# Mutations in a minibinder designed against small nuclear ribonucleoprotein E

Target, eukaryotic small nuclear ribonucleoprotein E: MFLFAKLAFWALRLLLEPDIQKARIQIWLFEQKDLRIEGRIIGFDEYMNLVLDDAEEVNIKKKSRKQLGRILLKGDNITLMMNT

Starting binder, 80 residues: SEESEEEFEERIDRRGQKRLINYFVIFRGLGYSEEELEKLVKKPLEELKEVDDEGVKKKLKKLFKQAEKILEEARAEEAQ

The site comprised a largely hydrophobic helical stretch of the target, from Phe2 to Ile20, and a strand surface including Trp28, Arg36, Leu80 and Met81. The three-helix binder met both regions with helices 1 and 3, while helix 2 lay along the helical stretch. All structures and binding effects described here were computed, not measured. Each mutant was built on and compared with the incumbent, the best design up to that point.

## G16P and E47Q

Binding of the G16P/E47Q mutant was predicted to be weaker than that of the starting design. Gly16, in binder helix 1, had grazed target Phe4, Ala5 and Ala8, and Glu47, in helix 2, had grazed Trp10. The mutant could not be placed reliably. Proline may have distorted the helix, although removal of the charge at position 47 could also have contributed.

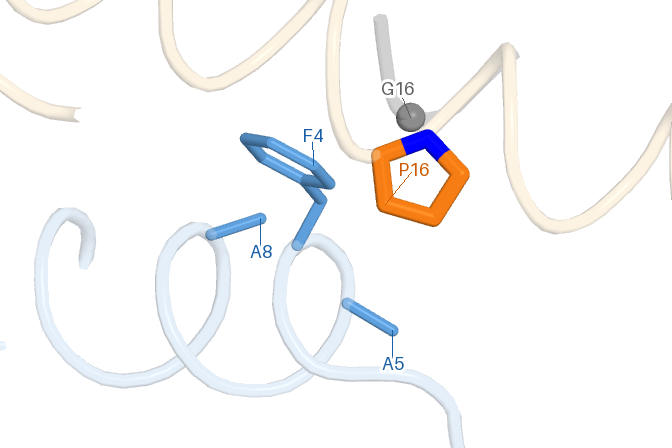
G16P beside target Phe4, Ala5 and Ala8, with the old side chain gray, the new one orange and target residues blue. Each close-up shows one of several predicted models, with close polar atoms joined by dashes; the text goes by what most predictions agree on, which may be fewer bonds.

## D13W and P44W

In the model, D13W with P44W appeared to compromise binding. Asp13, in binder helix 1, had hydrogen-bonded to the target backbone from Leu3 to Ala5, and Pro44, in helix 2, had rested against Leu7 and Trp10. No dependable complex emerged. Tryptophan cannot accept hydrogen bonds as aspartate does, and either large ring may have crowded the interface.

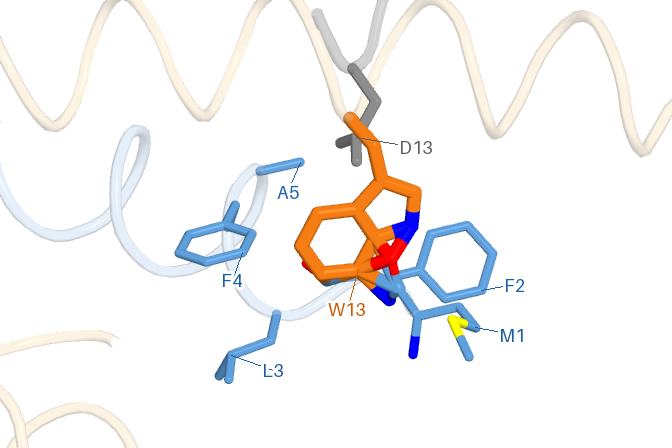
D13W near target Met1 through Ala5.

## L20A and E47K

Predicted binding deteriorated after L20A and E47K. Leu20, in binder helix 1, had packed against target Leu7 and Ala8, whereas Glu47 had only brushed Trp10. The mutant's orientation was uncertain. Alanine may have left a hydrophobic cavity, but its effect could not be separated from the charge reversal.

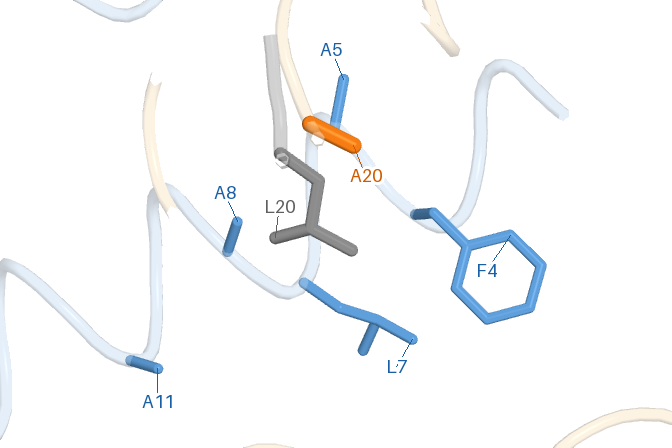
L20A among target Phe4, Ala5, Leu7, Ala8 and Ala11.

## E9Q

E9Q was expected to bind on par with the incumbent and was not retained. In binder helix 1, glutamine reproduced both the glutamate's hydrogen bond to the target Met1 backbone and its packing on Phe2. The negative charge therefore seemed dispensable.

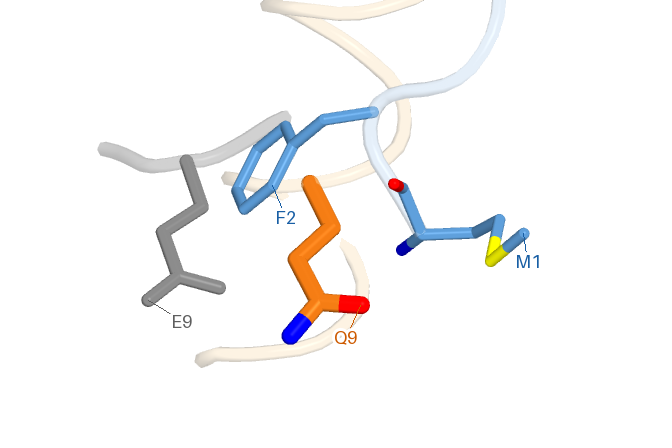
E9Q beside target Met1 and Phe2.

## L45W

L45W appeared to impair modelled binding. Leu45, in binder helix 2, had lain against target Leu7, and the mutant gave no trustworthy arrangement. Tryptophan is also hydrophobic, so the likely difficulty was fitting its broad, rigid ring into a space suited to leucine.

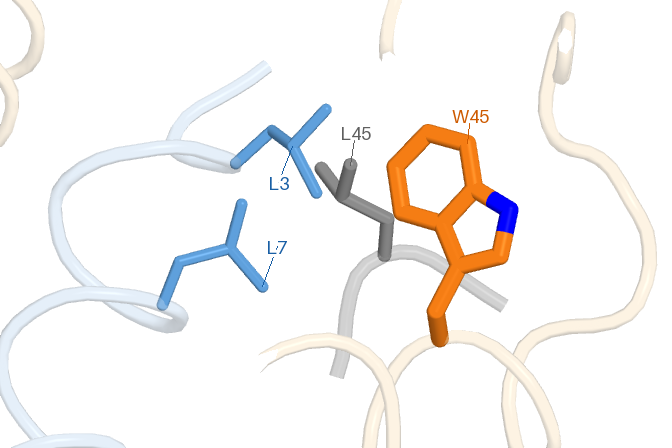
L45W beside target Leu3 and Leu7.

## G16A and P44G

Computed binding improved after G16A and P44G, and this mutant became the incumbent. Binder Ala16 packed on target Phe4 and Ala5, which glycine had only skimmed, while Gly44 largely gave up the proline's contacts with Leu7 and Trp10. Binder Glu47 gained a hydrogen bond to Trp10, Leu48 reached Leu7, and Glu50 formed a salt bridge with Lys6, although helix 1 lost contacts with Tyr47 and Ala11. The added methyl may have filled a gap, and removing proline may have let helix 2 settle differently.

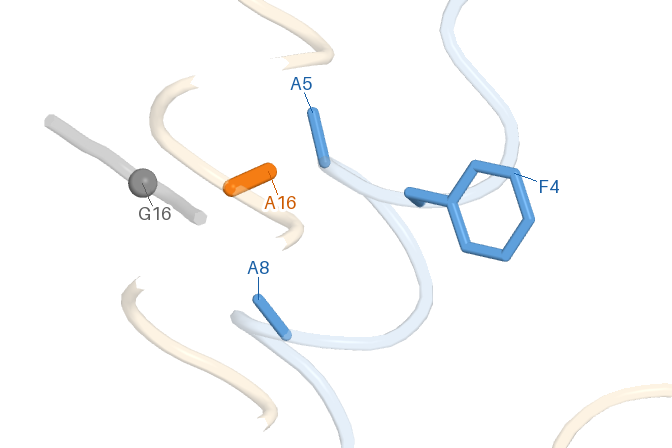
G16A beside target Phe4, Ala5 and Ala8.

## L48K and E78Q

The L48K/E78Q mutant was expected to bind far more weakly than the incumbent. Leu48, in binder helix 2, had packed on target Lys6 and Leu7. Glu78, in helix 3, had touched Trp28 and paired with Arg36. The new interface was unresolved, but both changes were plausibly unfavorable: one introduced a positive charge near Lys6, and the other neutralized the partner of Arg36.

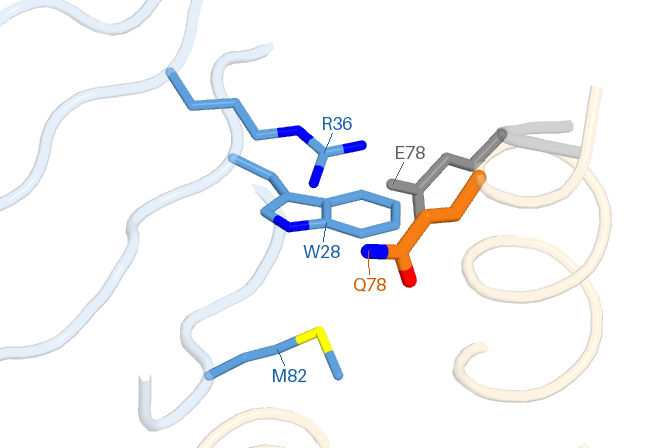
E78Q near target Trp28, Arg36 and Met82.

## G29A and E46R

G29A with E46R appeared to weaken predicted binding. Gly29, in binder helix 1, had lightly touched target Leu80 through Asn83, while Glu46, in helix 2, had no persistent partner. No reliable placement was obtained. A methyl group might have obstructed the approach to the strand, but the contacts did not establish a cause.

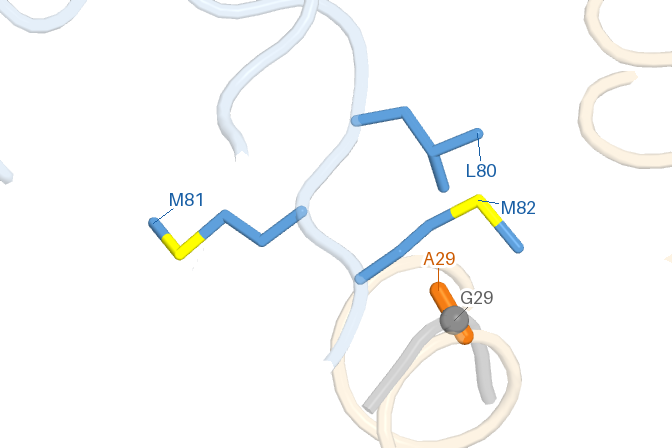
G29A near target Leu80, Met81 and Met82, with the mutant superposed on the earlier design's pose.

## Y23I and I70E

Predicted binding improved greatly after Y23I and I70E, and both were carried forward. In binder helix 1, Tyr23 had contacted target Ala8, Leu12 and Met48. Isoleucine kept the first two and exchanged Met48 for Ala11. In helix 3, Glu70 grazed Thr79 and Leu80, where isoleucine had made no lasting contact.

Binder Arg15 and Arg19 both formed salt bridges with target Asp76, and Arg19 packed on Met48, while binder Asp13 lost its hydrogen bonds to Phe4 and Ala5. The smaller side chain at position 23 may have suited this aliphatic patch and allowed helix 1 to reseat, but neither mutation was tested alone.

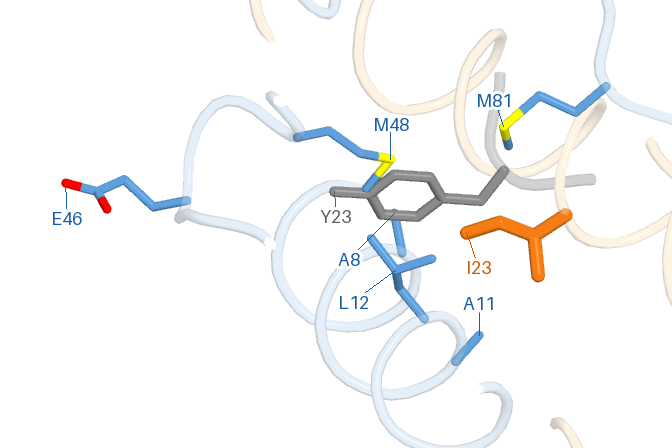
Y23I among target Ala8, Ala11, Leu12, Glu46, Met48 and Met81.

## E36D and E50A

The E36D/E50A mutant was expected to bind more strongly and replaced the incumbent. Position 36, in binder helix 2, made no sustained target contact in either form. In the following loop, Ala50 lost the glutamate's salt bridge with target Lys6 and only brushed Leu3. Binder Leu45 gained Leu3, and Arg19 traded its Asp76 salt bridge for contacts with Gly75, while Ile23 lost Ala8 and Leu40 lost Leu14. These mixed changes did not clearly explain the gain.

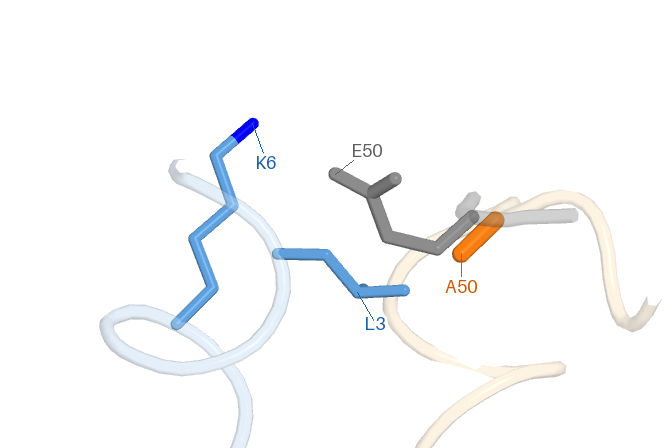
E50A beside target Leu3 and Lys6.

## I26Y

I26Y appeared to boost computed binding and was adopted. Ile26, in binder helix 1, had packed on target Leu15, Ile25 and Met81. Tyrosine kept all three and extended to Met82 and Asn83, suggesting that its ring covered more of the surface between the target's helix and strands. Binder Lys43 and Glu47 also gained packing on Trp10, and Leu71 on Met82. Hydrogen bonds to Gly75 and Asn83 were lost, as was the contact of binder Ile23 with Leu15.

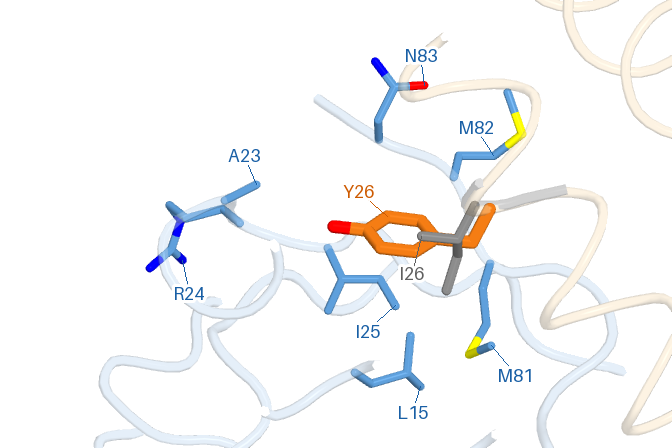
I26Y among target Leu15, Ala23, Arg24, Ile25, Met81, Met82 and Asn83.

## K43T

Predicted binding remained comparable after K43T, so the incumbent stood. Both side chains packed against target Trp10 from binder helix 2, implying that this contact needed neither the length nor the charge of lysine.

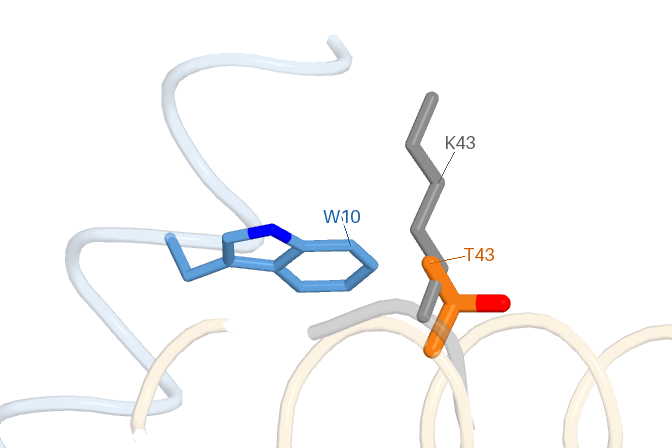
K43T beside target Trp10.

## D13R and L45N

Binding of the D13R/L45N mutant was expected to be much weaker than the incumbent's. By this stage, binder Asp13 only skimmed target Met1 and Phe4, whereas Leu45 packed on Leu3 and Leu7. The mutant could not be positioned with confidence. Polar asparagine was probably a poor partner for those leucines, although arginine near the target's amino terminus may also have been unfavorable.

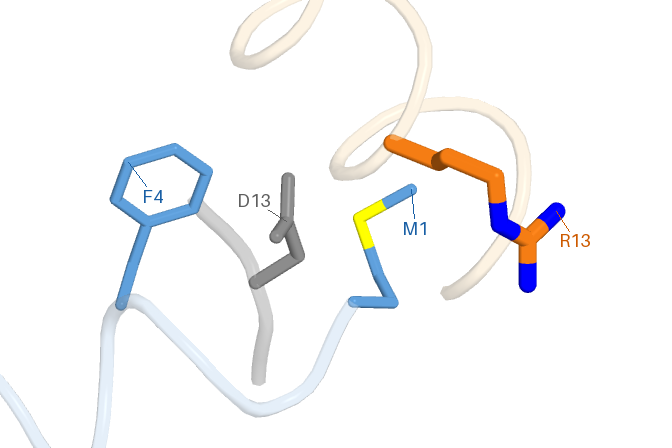
D13R near target Met1 and Phe4, with the mutant superposed on the earlier design's pose.

## N22Y and L48P

N22Y with L48P appeared to compromise modelled binding severely. In binder helix 1, Asn22 had packed on target Met81, but tyrosine merely grazed Thr79 and Leu80. Pro48 lost the leucine's contacts with Lys6 and Leu7. Binder Lys18 lost its hydrogen bond to the Thr79 backbone, and Lys43 its packing on Trp10. The Glu47 hydrogen bond to Trp10 also disappeared. Proline may have deformed helix 2, while tyrosine may have fitted poorly against the strand.

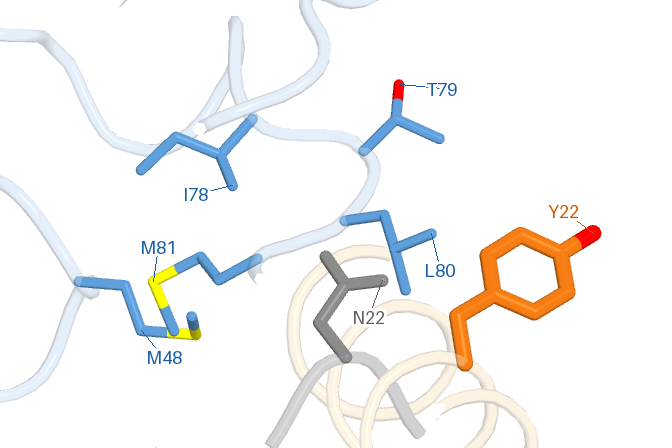
N22Y near target Met48 and Ile78 through Met81.

## E47I

Computed binding deteriorated sharply after E47I alone. Binder Glu47 had packed against and hydrogen-bonded to target Trp10. Isoleucine kept no stable target contact, and Lys43 also disengaged from the ring. A shorter, branched, nonpolar residue evidently could not replace glutamate here, which raised the possibility that E47Q and E47K had contributed to the earlier losses.

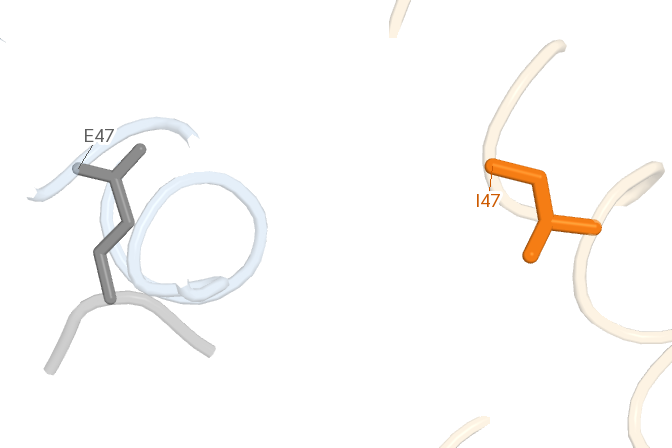
E47I with the old binder superposed on the new pose, where no target residue is close enough to be drawn.

## A16S and L48A

The A16S/L48A mutant was expected to bind about as well as the incumbent and was not retained. Binder Ser16 preserved the packing on target Phe4 and Ala5 and added a hydrogen bond to the Ala5 backbone. Ala48 kept Lys6 but lost Leu7. Binder Ile23 regained Leu15, while the Lys43 packing and Glu47 hydrogen bond with Trp10 disappeared. Gains and losses may have cancelled, and the loss of that bond alone seemed insufficient to explain the E47I result.

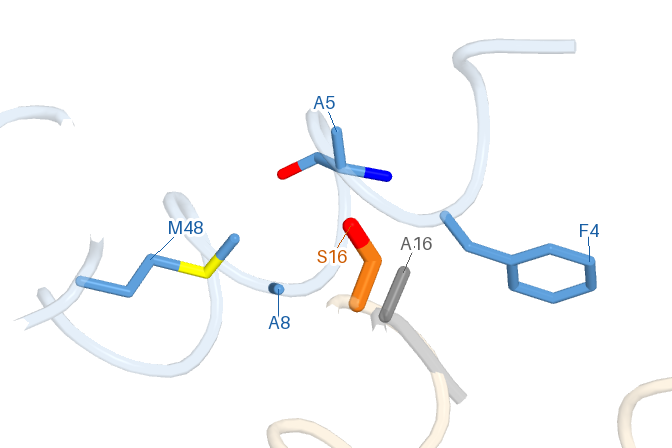
A16S among target Phe4, Ala5, Ala8 and Met48.

## Final design and features favored by the predictions

The best design carried G16A, Y23I, I26Y, E36D, P44G, E50A and I70E. It had a confidently modelled interface and was predicted to bind far better than the starting design.

Final binder: SEESEEEFEERIDRRAQKRLINIFVYFRGLGYSEEDLEKLVKKGLEELKAVDDEGVKKKLKKLFKQAEKELEEARAEEAQ

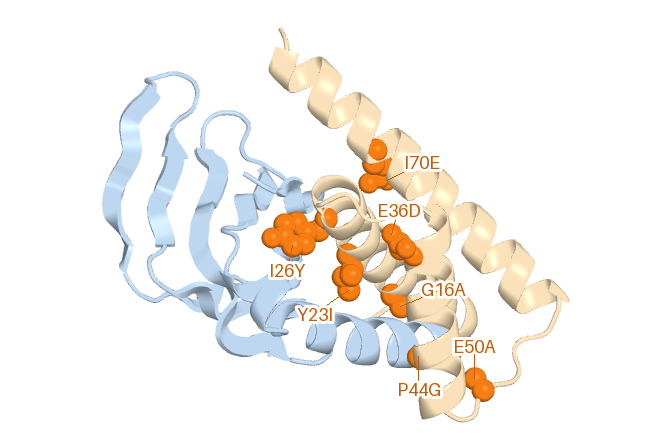
The final complex, with the target pale blue, the binder pale orange and side chains differing from the start as orange spheres.

The predictions favored close hydrophobic coverage of the target's helical stretch. Binder Leu20, Leu60 and Leu63 met Phe4, Leu45 met Leu3 and Leu7, Ile23 met Ala11 and Leu12, and Phe27 met Leu14, Leu15 and Ile20. Size preferences appeared local, with alanine or serine suiting position 16, leucine position 45 and tyrosine position 26.

Among polar residues, glutamate was favored at binder position 47, beside target Trp10. The final design also paired binder Arg15 with Asp76 and Glu78 with Arg36, although neither bridge was tested in isolation. Positions 9 and 43 tolerated neutral replacements.

The clearest substitutions to avoid were tryptophan at position 45 and isoleucine at 47. Paired mutations also counselled caution with proline at 16 or 48, lysine at 48, large residues at 13, truncation of Leu20 and a polar residue at 45.